# Fitting a nanobody to a bacterial DNA repair protein

How does a binder hold a surface that is partly oily and partly charged? This site on a bacterial DNA repair protein combines an open strand edge, a hydrophobic helix face and scattered acidic side chains. Covering it means shielding nonpolar groups from water without leaving polar ones buried and unpaired.

Target sequence: MINTMNIDGHQAVTVFDSELDLFRGEFIGLNGGADFYAGDVKGLRHEGAISLQVFLKTCAAKGIEPRKNFSGKTP

Starting nanobody: QVQLQESGGGLVQAGGSLRLSCAASGNTIGLVLMGWYRQAPGKERELVASIDFYGSTNYADSVKGRFTISRDNAKNTVYLQMNSLKPEDTAVYYCAASSVIYSGPLFDDYFGGAYWGQGTQVTVSS

Folding the sequences together gives this model.
């Protein structure tokens, strides 16, 4: 079973990283990575929200589509 | 809240060495990436070196072979050993730490949204 979180409309896969003794979250479908870490689930959701906003703002500043495999076509 | 405190800066003659330290305090759980930036007068802040929780390092080309980054995960402290210093290394050096690692072909700055220290001056005289 894959553990996931929804953060501001984006899905993240969550895992406990036993080498670091930390929870790690990784967003699905982004054009890059914004891997976030915390010592508990509440902290993980918090860090995920912050990391997502930084990722989206960076993409907007560079004129880059934040989601992987999206075309520029509209219906 | 995380506070970063730099130390070890100062004035040194060209060819000399300095060792910078940066200690993190506060809620330090999850600081998986730590590193150093520098900013010279009239220039943009640039990444000097970074090290992750696994010990993987990255260096600016201008400092490779002269600078060494290391960390003590138990103390949440990162060090920058600066050898063979040159006048162009003169800058304010800033410690950075982050609980997030950004990656991919579109990102070349790993420290988005990071915590920052106040900076420590390094001056290398000719």

Residues are numbered sequentially along each chain, not by an antibody scheme. All structures and binding effects here are inferred by computation, not observed.

At the start, the binder's CDR3 pairs with the backbone of target G33, D35 and Y37 and reaches over the helix, while CDR2 meets target D17 and L20. Each round edits the current lead, initially this starting nanobody, and is compared with it. Edited residues always belong to the binder.

## Round 1: V100->I

V100 sits in CDR3 against target A34, F36 and S51, between strand and helix. What does one more carbon do?

The edit is predicted to be beneficial and gives the new lead. I100 keeps F36 and S51 and trades A34 for target I50, probably filling this nonpolar space more fully. Binder S99 now rests against target E47 instead of hydrogen bonding to it.

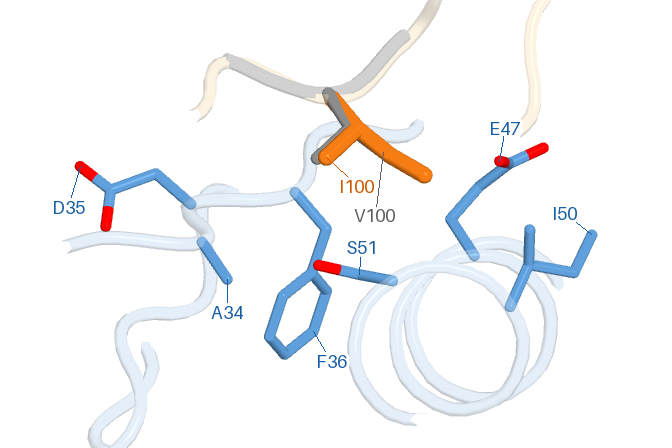
V100->I near target F36, I50 and S51, with the old side chain gray, the new one orange and target residues blue. Each close-up shows one of several predicted models, with close polar atoms joined by dashes; a bond that most other predictions lack is treated as absent in the text.

## Round 2: F107->Y

F107, in CDR3, lies on target F55 and T58. How does an added hydroxyl fare?

It is predicted to be neutral, and the lead stands. Y107 finds no steady partner, but binder L106 picks up target F55 and C59, which may compensate.

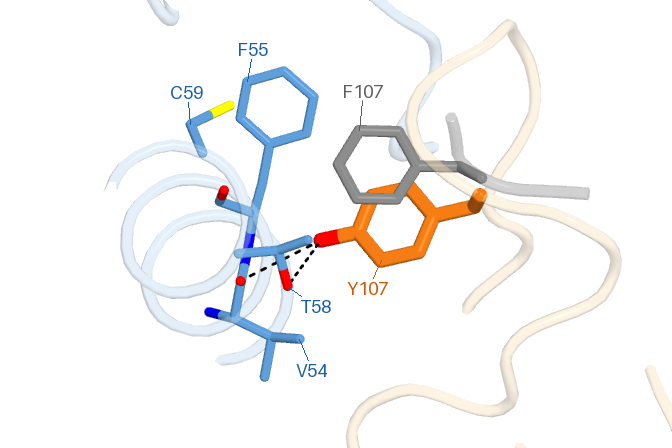
F107->Y with target V54, F55, T58 and C59.

## Round 3: Y54->F/S99->T/I100->F

In CDR2, Y54 hydrogen bonds to target D17 and touches L20. S99 pairs with target Y37's backbone, and I100 contacts target F36, I50 and S51. What follows from removing a hydroxyl and enlarging both CDR3 residues?

The variant ranks worse. F54 gives up the D17 bond and lies on target E19 and L20, T99 hydrogen bonds to target E47, and F100 also reaches E47. The lost bond or a ring beside a carboxylate could outweigh the gains.

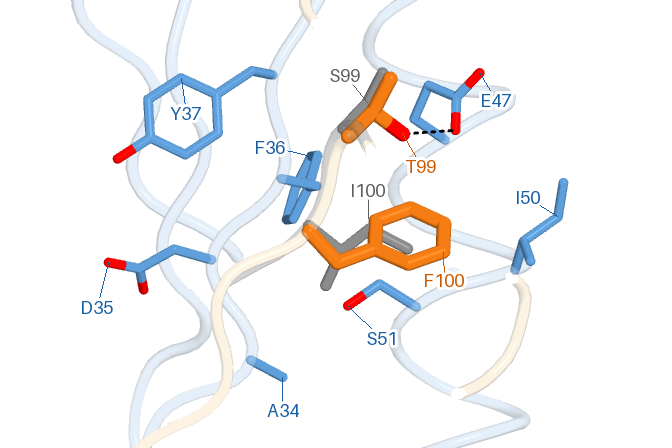
I100->F and S99->T near target F36, Y37, E47 and I50.

## Round 4: G30->R/I101->K/Y115->G

G30 in CDR1 grazes target L22 and Y37, and Y115 in CDR3 grazes target E47. I101 pairs with target D35's backbone and leans on Y37. What about adding two positive charges and removing a ring?

This is computed to be unfavorable, and the complex cannot be placed reliably. Losing isoleucine's strand-friendly shape is one possible cause, but there are no dependable contacts to confirm it.

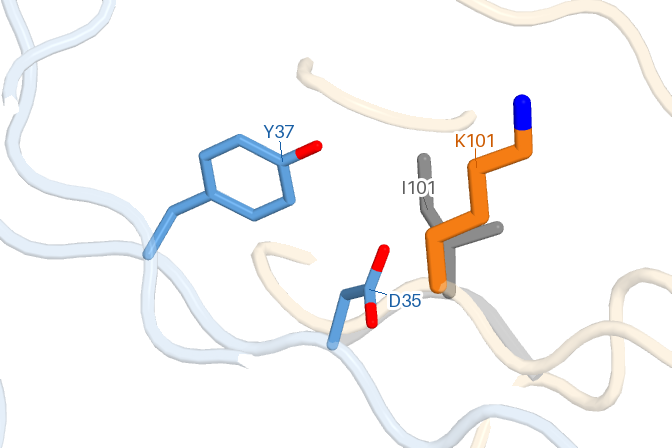
I101->K with target D35 and Y37.

## Round 5: Y102->L/S103->N/Y110->T

Y102 covers target A34, V54 and F55 and hydrogen bonds to target S51's backbone. S103 pairs with target G33, while Y110 has no lasting contact. How do these CDR3 replacements rank?

They rank far worse, with no trustworthy binding mode. Leucine lacks both the broad ring and the hydroxyl of Y102, a plausible cost, though the other edits may contribute.

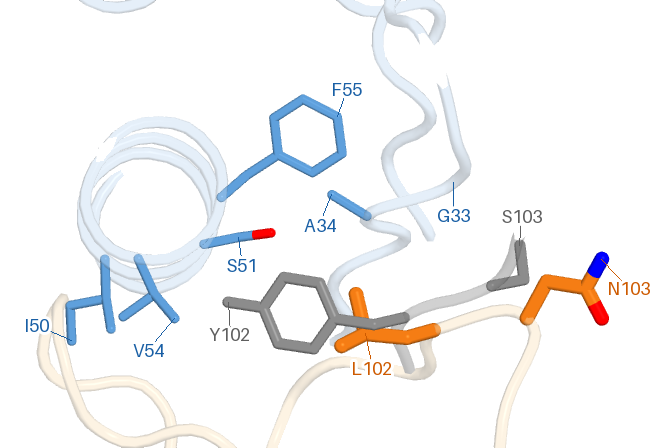
Y102->L and S103->N laid onto the earlier design's pose, near target G33, S51, V54 and F55.

## Round 6: I29->A/S99->T/G112->W

I29 in CDR1 brushes target L22 and G39, S99 sits by target Y37 and E47, and G112 in CDR3 skims target V54. What happens as bulk shifts from CDR1 to CDR3?

The combination is predicted to be deleterious. W112 settles on V54 and T99 hydrogen bonds to E47, but binder Y102 loses its bond to target S51 and its contact with target F55. The added bulk may unsettle the loop.

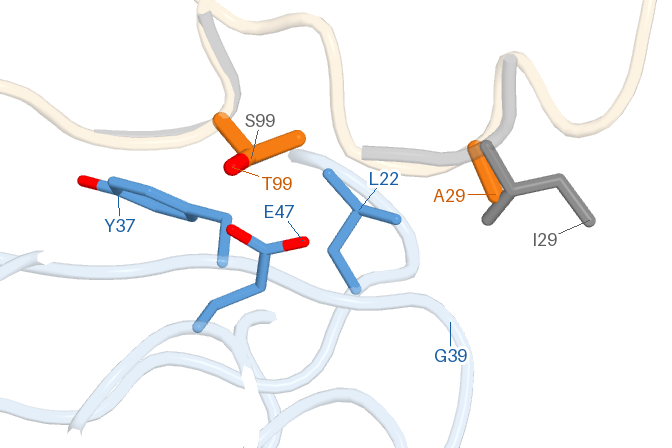
S99->T and I29->A with target L22, Y37, G39 and E47.

## Round 7: Y54->F/S103->I

Y54 bonds to target D17, and S103 pairs with target G33's backbone. What if both become nonpolar?

The pair is computed to be strongly unfavorable, and its placement is uncertain. Y54->F leaves a defined complex in round 3, so suspicion falls on I103, whose branched side chain may fit poorly at the strand's end.

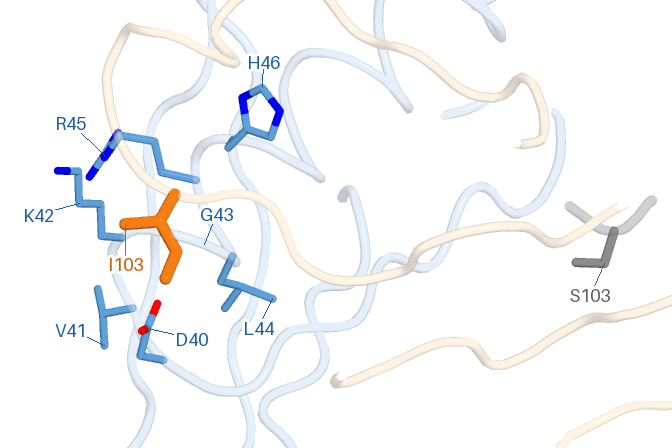
S103->I laid onto the earlier design's pose, with target D40 through H46.

## Round 8: Y54->R/G104->S/Y110->P

Y54 contacts target D17 and L20, whereas G104 and Y110 in CDR3 have no regular partner. What do a charge and two less flexible backbone positions bring?

Together they are predicted to be neutral, so the lead is unchanged. R54 and P110 make no stable contact, while S104 meets target G32, perhaps offsetting the loss in CDR2.

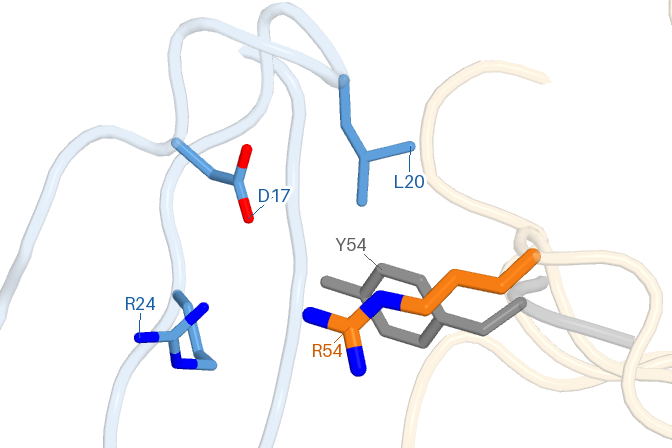
Y54->R with target D17, L20 and R24.

## Round 9: I29->A/L106->I

I29 lightly touches target L22 and G39. L106, in CDR3, rests on target I64 and hydrogen bonds through its backbone to target K62. Does trimming one and reshaping the other matter?

This design ranks better and becomes the lead. A29 stays peripheral, while I106 nestles against target C59, K62 and I64 without the hydrogen bond. That fit may explain the gain, although binder Y102 again loses its S51 bond and F55 contact, and neither edit is tested alone.

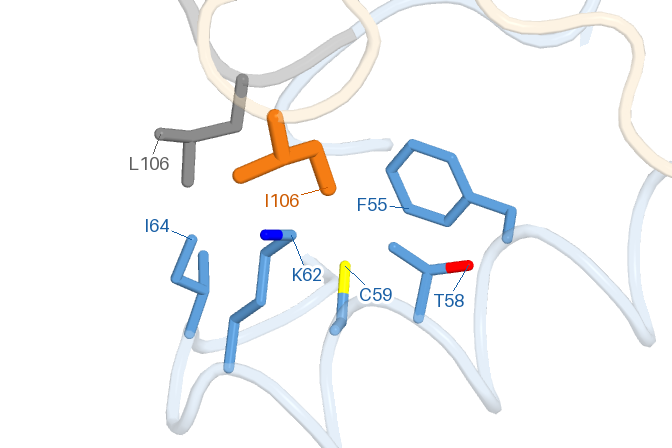
L106->I near target C59, K62 and I64.

## Round 10: S99->T/S103->A/G113->Y

S99 pairs with target Y37, S103 hydrogen bonds to target G33, and G113 in CDR3 just reaches target I50 and V54. How does the loop take a methyl added, a hydroxyl removed and a new ring?

The prediction is strongly deleterious, with no credible arrangement of the complex. Tyrosine might crowd the helix, and alanine cannot make a side-chain hydrogen bond, but the cause is unresolved.

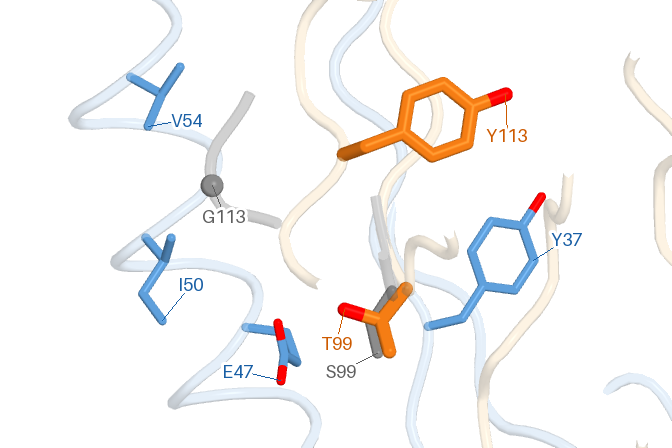
S99->T and G113->Y with target Y37, E47, I50 and V54.

## Round 11: F53->I/Y54->R/S99->K

F53 in CDR2 touches target L20, and Y54 now lies on target E19 and L20. S99 remains beside target Y37 and E47. What comes of an aliphatic residue and two basic ones?

The set is computed to be favorable, and all three edits carry forward. I53 keeps L20. R54 touches it too and forms a salt bridge with E19, which it does not do in round 8. K99 retains the Y37 backbone pairing and lies against E47 without a salt bridge. Positive charge near these acids probably helps.

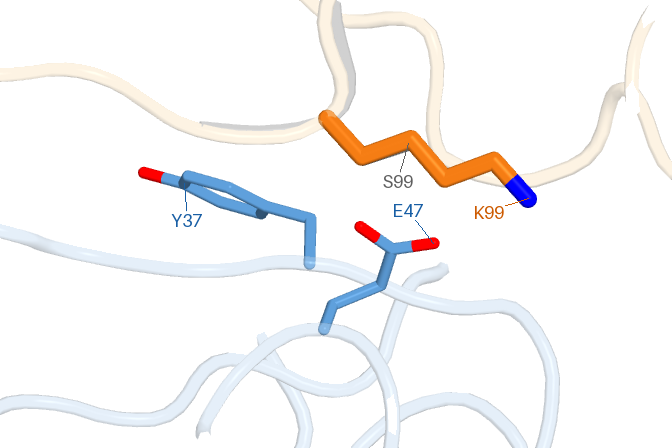
S99->K with target Y37 and E47.

## Round 12: S103->K/G104->S/F107->K

S103 bonds to target G33, G104 grazes target G32, and F107 covers target F55 and T58. What is the effect of two lysines and a serine?

They are predicted to be beneficial and join the lead. K103 keeps the G33 pairing, runs along target G32 and A34, and forms salt bridges with target E26 and D35, the likeliest source of the gain. S104 stays marginal and K107 has no fixed partner. Binder I106 moves from target I64 to F55, and binder P105 takes over I64.

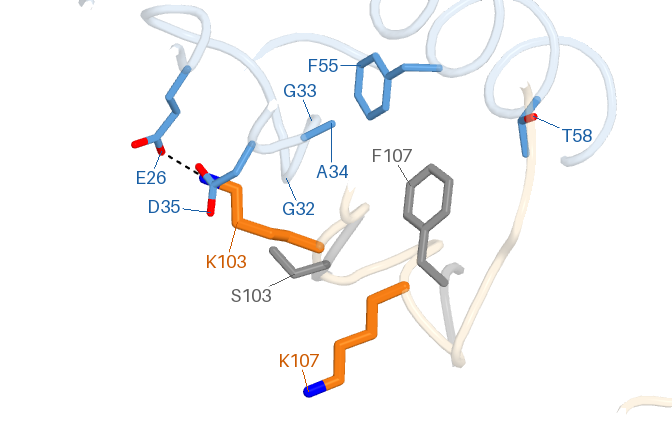
S103->K and F107->K near target E26, G33, D35, F55 and T58.

## Round 13: I100->K/K103->N/G113->I

I100 contacts target I50 and S51, K103 bridges target E26 and D35, and G113 skims the helix. What if the charge moves to position 100 and the glycine grows?

The result ranks far worse. K100 gains a salt bridge with target E47, but N103 holds only target G33, I113 finds no steady contact, and binder Y115 loses a hydrogen bond to E47. The new ion pair may not repay the lost ones or the cost of a charge beside I50.

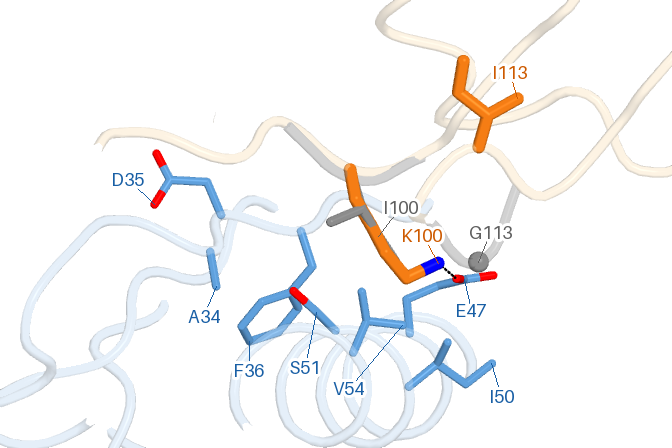
I100->K and G113->I near target E47, I50, S51 and V54.

## Round 14: I101->F/K103->R/Y110->E

I101 pairs with target D35, K103 engages target E26 and D35, and Y110 now rests on target V54. How do a ring, a different base and an acid compare?

They are computed to be strongly unfavorable. F101 adds contact with target Y37 and R103 keeps the salt bridges, yet R103 loses lysine's close packing and E110 leaves V54. Weaker packing and negative charge near an acidic target may both count.

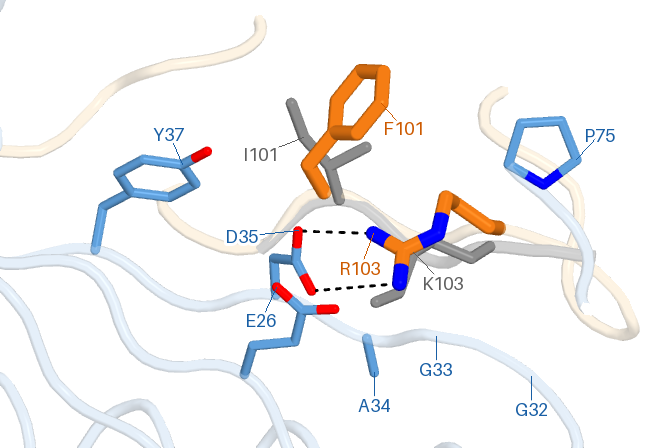
K103->R and I101->F near target E26, G33, D35 and Y37.

## Round 15: K99->E/Y102->H/K103->H

K99 lies by target E47, Y102 covers target A34, S51 and V54, and K103 reaches target E26 and D35. What do a glutamate and two histidines do?

A large deleterious effect is predicted, and no pose is convincing. E99 could repel E47, while histidine is smaller than tyrosine and, unlike lysine, mostly uncharged.

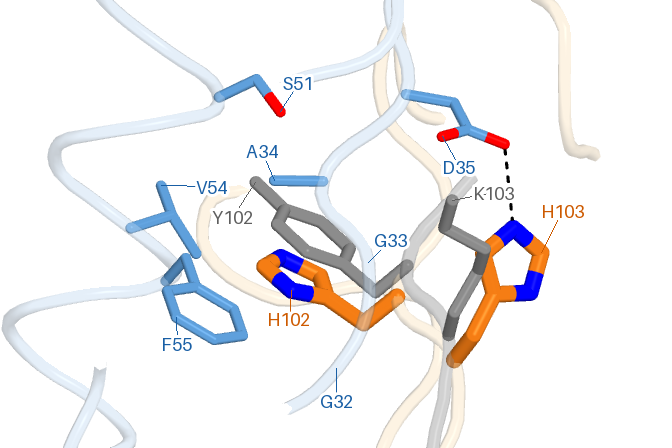
Y102->H and K103->H near target A34, D35, S51 and V54.

## Round 16: K103->V/P105->S/G113->Q

K103 bridges target E26 and D35, P105 sits on target I64, and G113 borders target I50 and V54. Where does replacing all three leave the design?

It ranks far worse, without a dependable model of the complex. Valine cannot form salt bridges, and exchanging proline and glycine may alter the loop's shape.

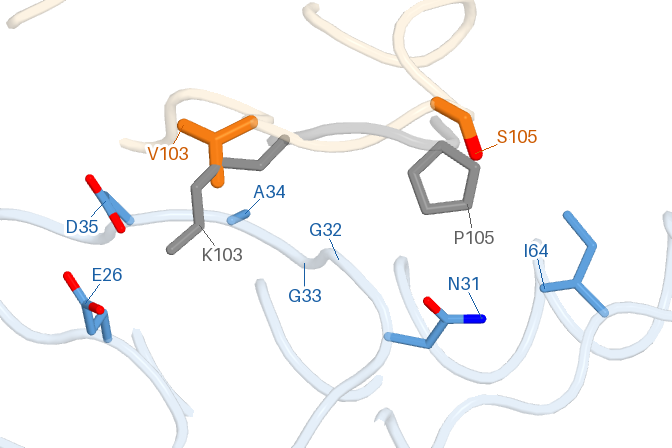
K103->V and P105->S near target E26, D35 and I64.

## Round 17: K99->S/K103->S/I106->L

K99 adjoins target E47, K103 binds target E26 and D35, and I106 lies on target F55 and T58. What happens when their starting residues return?

The reversal is computed to be strongly unfavorable. S99 and L106 keep the same partners, and S103 still bonds to target G33, but the salt bridges disappear. Reduced charge complementarity is a likely reason.

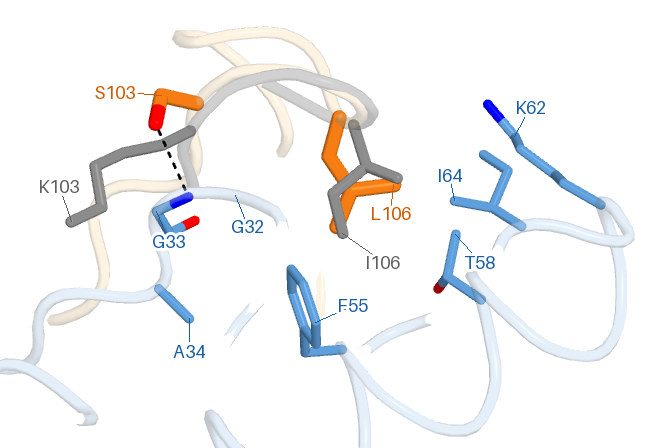
K103->S and I106->L near target G33, F55 and T58.

## Round 18: A29->I/K99->S/I106->L

A29 brushes target L22, A38 and G39, K99 meets target Y37 and E47, and I106 covers target F55 and T58. How does restoring these starting residues fare?

It too ranks far worse. The edited positions keep nearly the same contacts, while binder K103 loses some packing and binder Y102 leaves target S51. These small shifts hardly explain so large a drop. Sharing K99->S and I106->L with round 17 suggests that at least one of those positions matters.

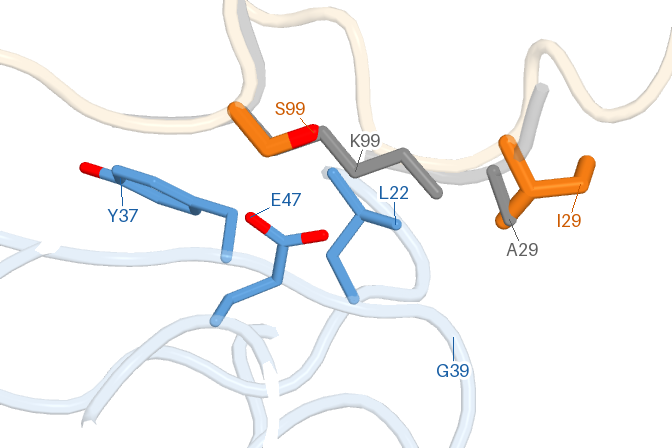
K99->S and A29->I with target L22, Y37, G39 and E47.

## What does this target want from a binder?

The best design comes from round 12 and carries I29->A/F53->I/Y54->R/S99->K/V100->I/S103->K/G104->S/L106->I/F107->K. It ranks far better than the start, and its interface is predicted with confidence.

Final sequence: QVQLQESGGGLVQAGGSLRLSCAASGNTAGLVLMGWYRQAPGKERELVASIDIRGSTNYADSVKGRFTISRDNAKNTVYLQMNSLKPEDTAVYYCAASKIIYKSPIKDDYFGGAYWGQGTQVTVSS

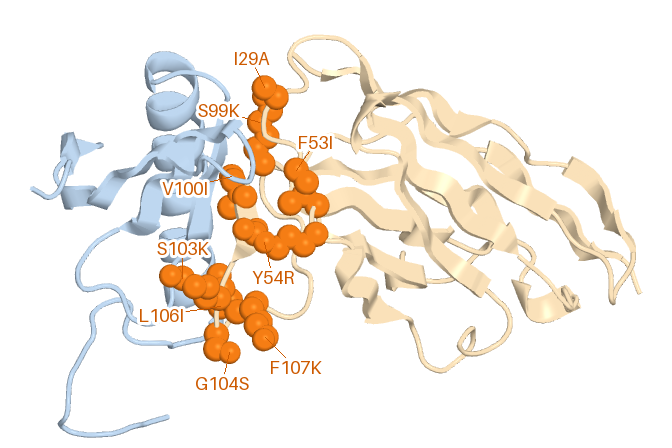
The final complex, with the target pale blue, the binder pale orange and side chains that differ from the start as orange spheres.

The predictions favor a CDR3 that pairs as a strand, with binder positions 99, 101 and 103 bonded to the backbone of target Y37, D35 and G33. They favor nonpolar cover beside it: binder I100 on target I50, Y102 and Y110 on target V54, P105 on target I64, and I106 on target F55 and T58. Binder V32 and I53 cover target Y37 and L20. Only the gain from I100 is isolated by a single edit.

Around this core, the predictions favor long basic side chains facing acids: binder K103 at target E26 and D35, R54 at target E19, and K99 beside target E47. Position 107 appears not to need a target contact.

They disfavor designs that replace Y102 or K103, put a ring or charge at 100 or 101, enlarge G112 or G113, or add acids at 99 or 110. These cautions come from combined edits, so blame for any one is tentative.